Side-chain changes in a minibinder designed against PCC1

The target was the EKC/KEOPS complex subunit PCC1 from Ogataea: MVFSHRLSYRIPFCSAKQARIAQGSLQPDPTLKPSELQAVYTVDDNVLTITFDGVSERVIRVAANNTIENLKTVIECLEEFEIKSC

The starting minibinder had the sequence: NSEAEKLKKAIEEILAEGEGDTPSEQARRILKAIRLAIKHGVDEEDVRQIFKKYSNSILFKVVYLILKNGGEKYSDEKLVKIIQRVYKKIKSQ

Predicted complex (target, then binder):
Amino acid sequence: MVFSHRLSYRIPFCSAKQARIAQGSLQPDPTLKPSELQAVYTVDDNVLTITFDGVSERVIRVAANNTIENLKTVIECLEEFEIKSC
Amino acid sequence: NSEAEKLKKAIEEILAEGEGDTPSEQARRILKAIRLAIKHGVDEEDVRQIFKKYSNSILFKVVYLILKNGGEKYSDEKLVKIIQRVYKKIKSQ
């Protein structure tokens, strides 16, 4: 019933607009195993919070690694469009 | 529905023509597909579905959102250069 493992990331952006763009870009496609992992993407002002809940550290680590790689791409793209980053 | 499926097919045909393309040609094709999606009001969930099967799908999503949220002040030539630079950075990492 309840996931026993949790990992959260807090990513501050220079603006709420950047955080919302990052949120929309990073949200994953529906997973085949929602009973093993839940990921929630929330934006509060300029801060994107990504929270993973999972059945094991391994499941969370796999999801987190993929998200970090995608986050790098998002940040690099924002920089190329000269959208301010912090 | 039938209208959304026709649009999805048209976007997929634009992206499928790129086998063997140079990075510049790929960037132009990506931009064309994104502009078509914006023109017809494709929502964010449909954009994710359309582009998920292509390599570097995160690049397509982020550029789409930037342009939809007030980034349309850029010329196509500038946009192609930006997309090409990001594409090269991703491949080199």

The site combined two helical stretches of the target, around I21 and S25 and from N70 to F81, with nearby loops. Binder helix 4 laid I58, V62, L65 and I66 across this largely nonpolar surface, while helix 5 ran past target T73, C77, E80 and F81. Nothing was measured in a laboratory; all structures and outcomes were computed. Each variant was built on the best design so far and compared with it, and all changes were to the binder.

1. For K61P+Y74R+L79I, the predicted consequence for binding was a gain. Loop residue R74 kept the tyrosine's hydrogen bond to the backbone of target F81 but no longer packed against it, while I79 in helix 5 preserved that position's F81 contact. P61 only grazed target S25. Binder K89 gained a salt bridge to target E76, although binder R48 lost its bridge to target D29. No single change could be credited, and all three were carried forward.

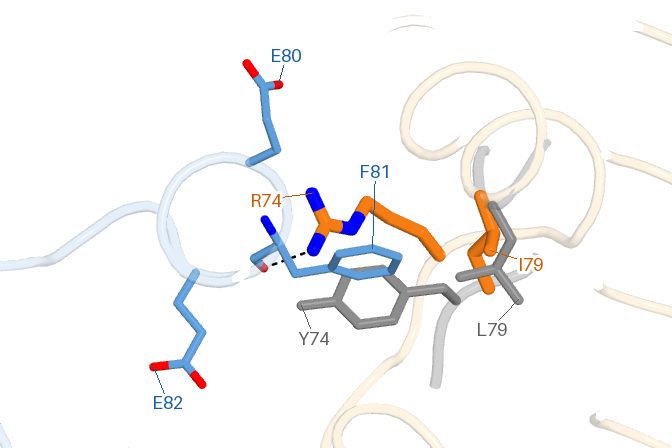
Y74R and L79I beside target E80, F81 and E82, with old side chains gray, new ones orange and target residues blue. Only one of the repeated predictions is pictured each time, with dashes for its possible hydrogen bonds; the discussion ignores those that don't recur across predictions.

2. R48W+I66T+I82V was predicted to make binding much weaker. In helix 4, I66 had reached target I21, C77, L78 and F81, whereas the smaller, polar threonine reached only F81, plausibly leaving a hydrophobic patch underfilled. W48 in helix 3 also lost the arginine's hydrogen bond to the backbone of target G24. V82 kept the isoleucine's partners.

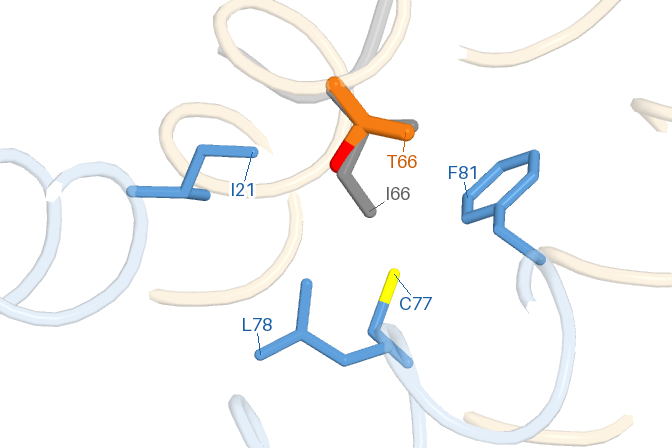
I66T with target I21, C77, L78 and F81.

3. The call for Q49F+I58W+L65P was that predicted binding fell sharply. No reliable complex emerged, so the new contacts were unknown. I58 had rested against target S25, L26, N70 and T73, where tryptophan may have been too bulky. Proline may have distorted helix 4 while removing the leucine's contacts with target I21, G24 and S25.

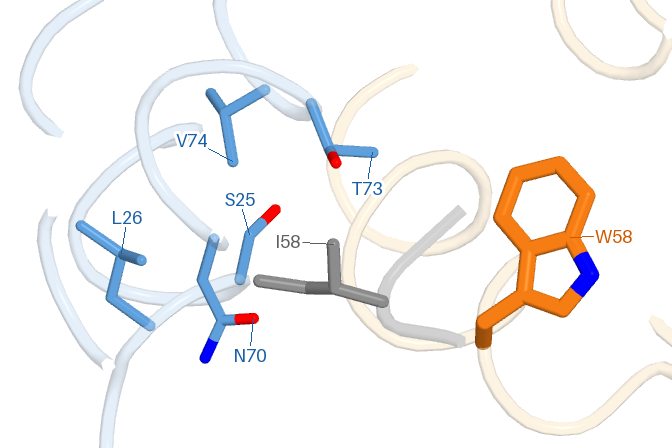
I58W with target S25, L26, N70, T73 and V74.

4. Against the best design so far, K52R+I58Y+L65K lost heavily on predicted affinity. Y58 no longer reached target T73, and K65 retained only target G24, giving up I21 and S25. R52 formed a salt bridge with target D29, but this apparently could not offset poorer nonpolar packing along helix 4.

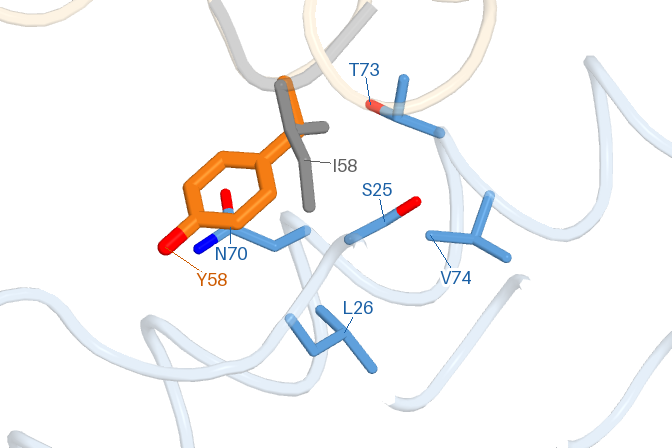
I58Y with target S25, L26, N70, T73 and V74.

5. When R48Y+L65K+L67H was tried, modelled binding dropped steeply, and the binder could not be placed with confidence. Lysine again put a charge where leucine had covered target I21, a plausible cost. L67 had scarcely met target F81, so any harm from histidine may have arisen within the binder.

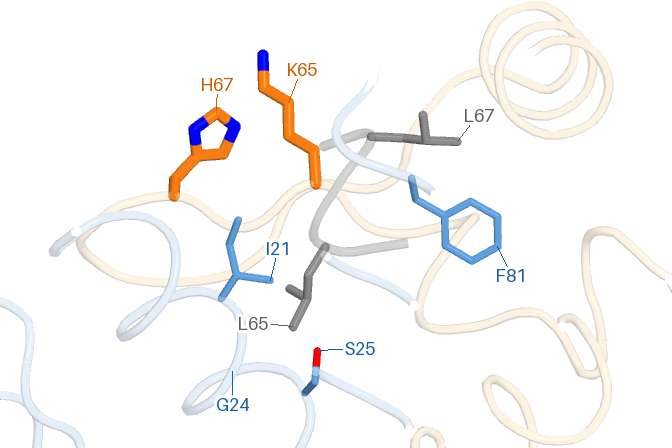
L65K and L67H with target I21, G24, S25 and F81.

6. In summary, I58L+I66M+E72D was a large predicted setback. L58 kept target N70 and added V74 but lost S25, L26 and T73. M66 exchanged target C77 for I83, and D72, like the glutamate, only brushed target F81. Binder K89 also lost its bridge to target E76. Both helix 4 replacements were nonpolar, suggesting that shape mattered as well as hydrophobicity.

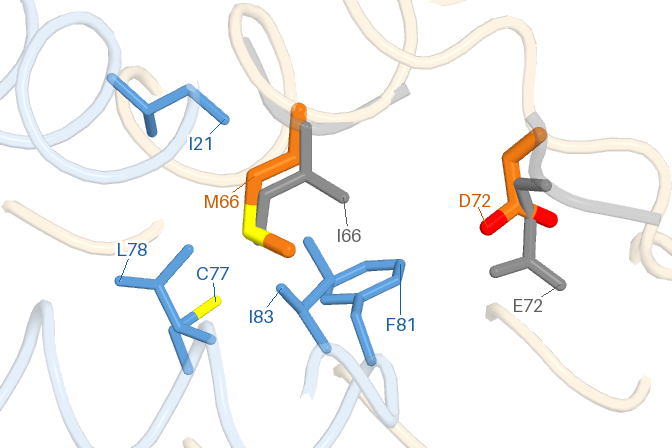
I66M and E72D with target I21, C77, L78, F81 and I83.

7. P61R+E72R+K89R had little predicted consequence for binding. R61 packed against target S25 and hydrogen-bonded to its backbone, while R72 made no lasting contact. In helix 5, K89 had bridged both target E76 and E80, but arginine held only E76. Gain and loss may have cancelled, and the variant was not retained.

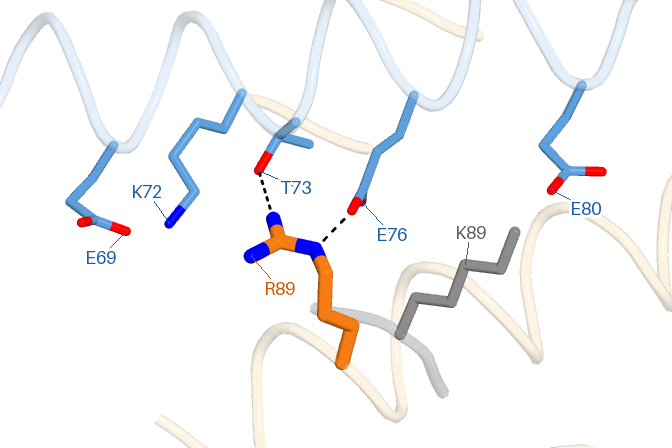
K89R with target E69, K72, T73, E76 and E80.

8. E17G+P61R+V86I was predicted to make binding essentially no different. Binder position 17 lay outside the interface, and this time R61 only skimmed the target. I86 in helix 5 added target E76 and F81 to the valine's contacts with C77 and E80, so an extra methylene seemed to fit without evident benefit.

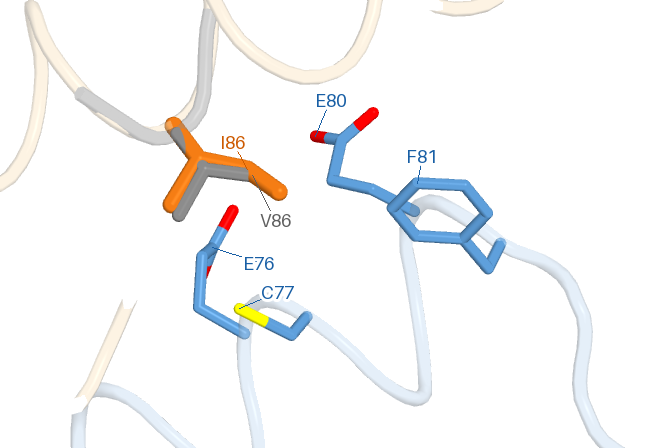
V86I with target E76, C77, E80 and F81.

9. For I58V+L65Y+I82F, the computed call was that binding went down. V58 traded target L26 for V74, and Y65 lost target I21. F82 reached target C77, but binder V86 lost its hold on both C77 and E80. The aromatic rings may have disturbed the seating of the two helices.

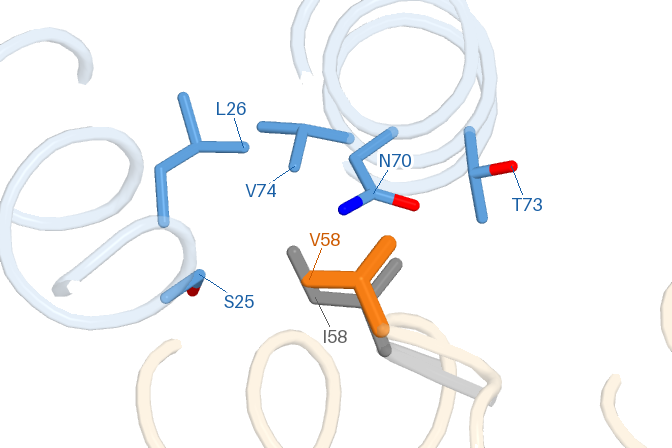
I58V with target S25, L26, N70, T73 and V74.

10. Set against the best design so far, R48Y+L65F+R74G lost on predicted affinity. F65, like tyrosine before it, touched target G24 and S25 but missed I21. Glycine removed the hydrogen bond from R74 to the backbone of target F81. Y48 swapped a hydrogen bond to target G24 for packing against P28 and D29, which apparently did not compensate.

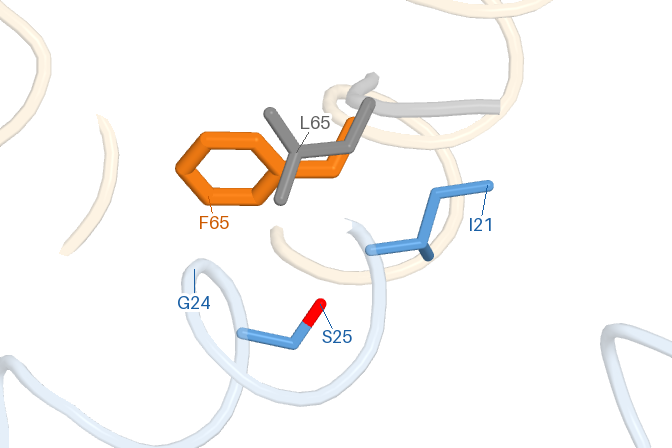
L65F with target I21, G24 and S25.

11. With K52R+L59N+V62I, binding dropped greatly in the model, and no trustworthy arrangement was found. In helix 4, L59 had touched target C77, and V62 had sat against S25, V74 and C77. A polar amide or added bulk could have upset this central patch, but the two possibilities could not be separated.

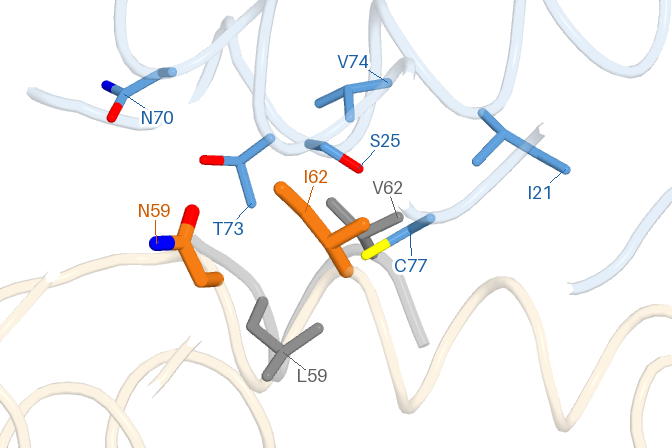
V62I and L59N with target I21, S25, N70, T73, V74 and C77.

12. Overall, R48F+P61R+I82R was a predicted improvement. R61 hydrogen-bonded to the backbone of target S25, while F48 lost the bond to target G24. R82 in helix 5 kept the isoleucine's packing against target E80 and F81, and its charge may have suited this acidic edge, although it showed no salt bridge. P61R had already appeared in two neutral variants, so the source of the gain remained uncertain. All three changes were carried forward.

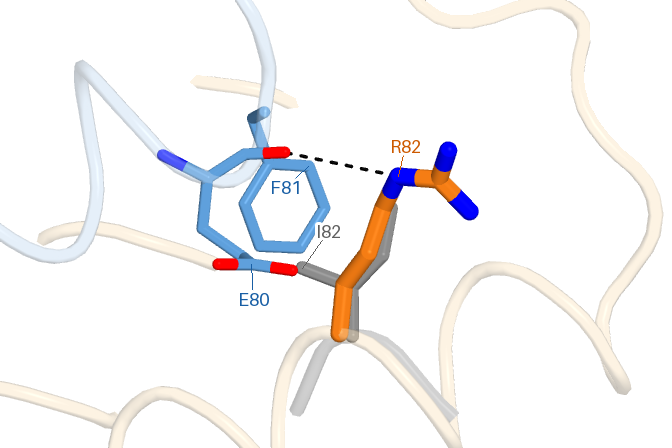
I82R with target E80 and F81.

13. For E45R+G70N+I90L, the predicted consequence was no real difference from the new best design. Position 45 stayed clear of the target, and loop residue N70 of the binder only grazed target K17. L90 in helix 5 packed against target T73 as isoleucine had. The interface was thus little altered, and the changes were not kept.

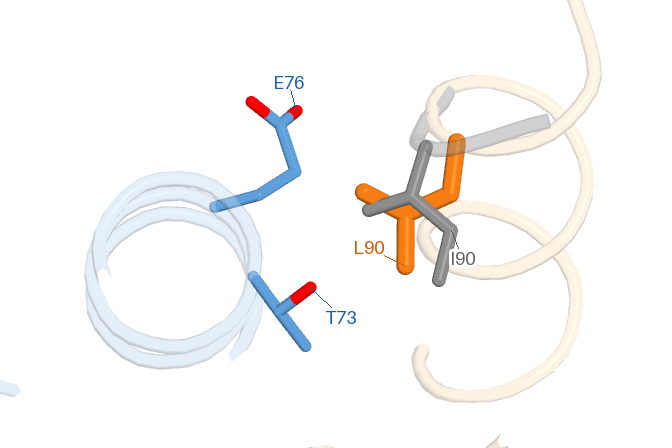
I90L with target T73 and E76.

14. E45R+V86I+I90L made binding about the same in the prediction. I86 kept target C77 and E80 and exchanged E76 for F81, while L90 again met T73. This part of helix 5 appeared to tolerate similar branched nonpolar side chains.

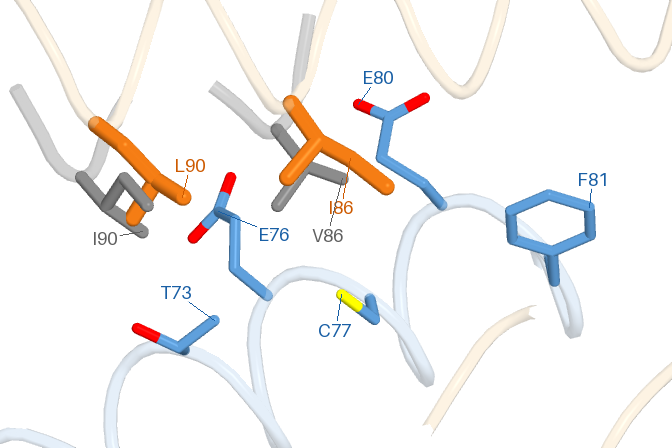
V86I and I90L with target T73, E76, C77, E80 and F81.

15. The call on I58S+R82S+Q93Y was for lower predicted binding. S58 hydrogen-bonded to target N70 and S25 but lost the packing against T73. S82 hydrogen-bonded to target E80, whose salt bridge with binder K89 disappeared, and terminal Y93 made no stable contact. New hydrogen bonds from small residues seemed a poor exchange for nonpolar bulk and charge pairing.

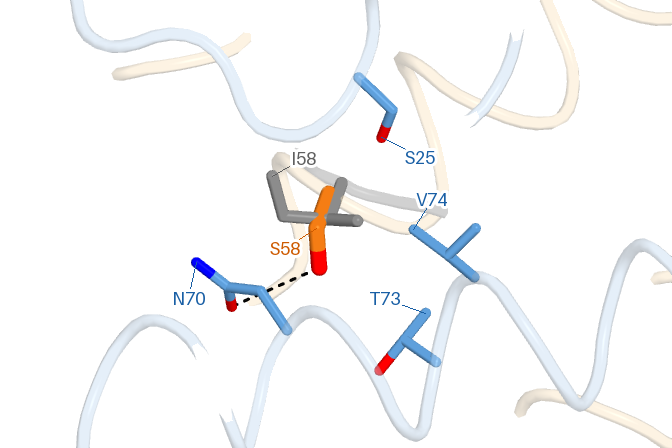
I58S with target S25, N70, T73 and V74.

16. Relative to the best design so far, R74K+V86A+K89R lost a great deal of predicted affinity. R74 had bonded to the backbone of target F81 and bridged to target E82, and lysine did neither. A86 kept only target C77, R89 bridged to E80 but not E76, and the binder shifted position. Preserving charge did not preserve the polar contacts, although the shorter residue at 86 may also have contributed.

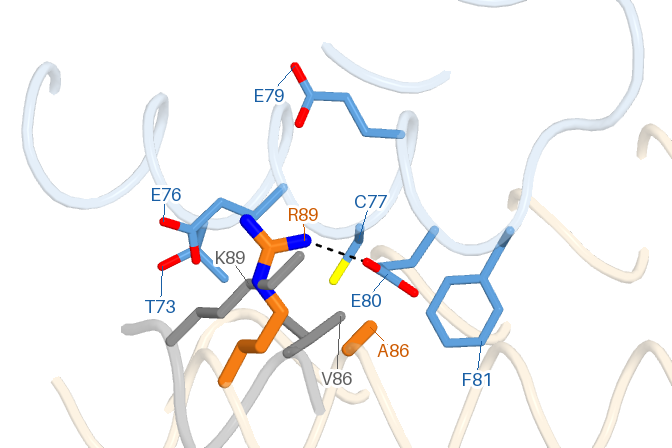
V86A and K89R with target T73, E76, C77, E79, E80 and F81.

17. When L65A+V86A+I90L was tested, modelled binding dropped. A65 kept target I21 but lost G24 and S25, and A86 kept target E80 but lost E76 and C77. L90 added target E76. Since I90L had appeared in two neutral variants, the gaps left by the alanines were the likelier cause.

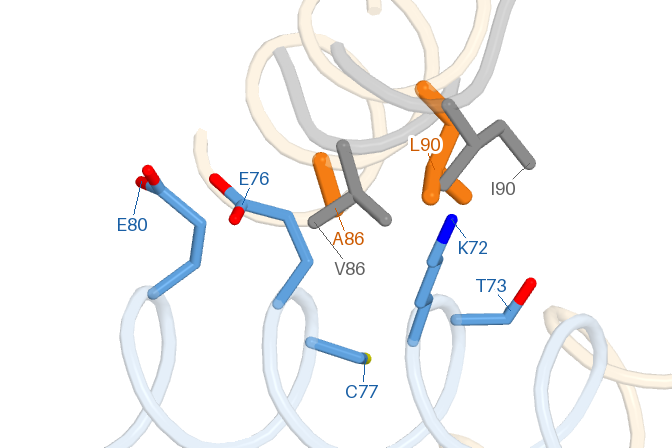
V86A and I90L with target K72, T73, E76, C77 and E80.

18. On balance, V62L+E72D+R82M was a predicted setback. L62 added target S25 and T73 to the valine's contacts with V74 and C77, M82 still packed against target E80 and F81, and D72 remained peripheral. The contacts did not explain the decline, though crowding at 62 or lost charge at 82 was possible.

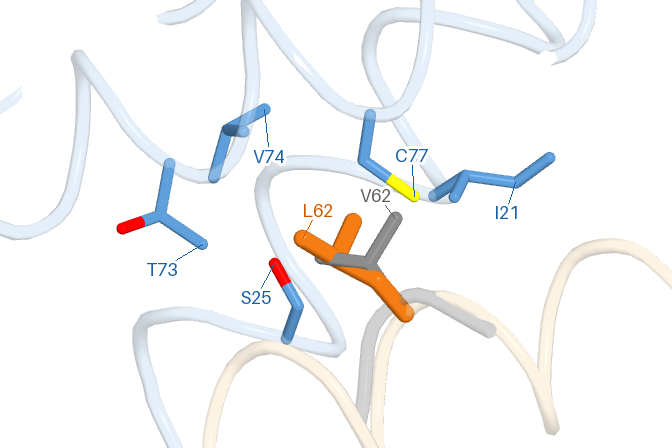
V62L with target I21, S25, T73, V74 and C77.

The best design overall was variant 12, which differed from the start by R48F+K61R+Y74R+L79I+I82R. It was predicted to bind far better than the starting design, through a confidently modelled interface.

Its sequence was: NSEAEKLKKAIEEILAEGEGDTPSEQARRILKAIRLAIKHGVDEEDVFQIFKKYSNSILFRVVYLILKNGGEKRSDEKIVKRIQRVYKKIKSQ

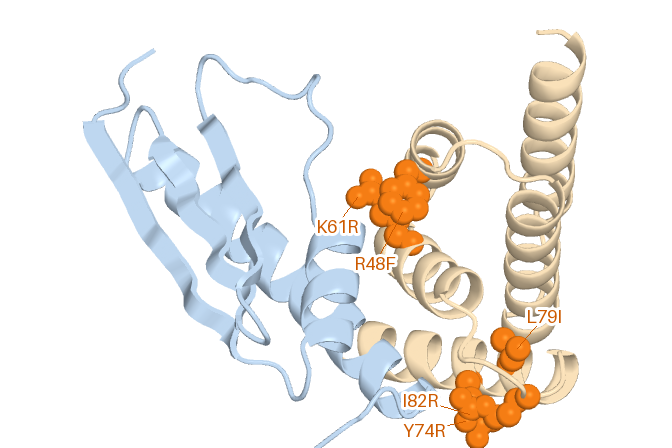
The final complex, with the target pale blue, the binder pale orange and side chains differing from the start as orange spheres.

The predictions favored a closely fitted aliphatic face on binder helix 4: I58 against target N70 and T73, L59 and V62 against C77, L65 across I21, G24 and S25, and V63 and I66 against F81. Every variant that altered 58, 62, 65 or 66 fared worse, though always with other changes present. On helix 5, they favored branched nonpolar residues, with I79 against target F81, valine or isoleucine at 86 over C77 and E80, and isoleucine or leucine at 90 against T73.

Around this core, the predictions favored long, basic side chains. Binder R74 engaged the target's F81 backbone and E82, R82 lay against E80 and F81, R85 paired with E80, and K89 bridged E76 and E80. Binder R61 reached the backbone of target S25, although its separate benefit was not established. The changes to avoid, on this computed evidence, were aromatic, polar or charged replacements in the helix 4 core, even conservative reshaping there, alanine at 65 or 86, and loss of the arginine at 74.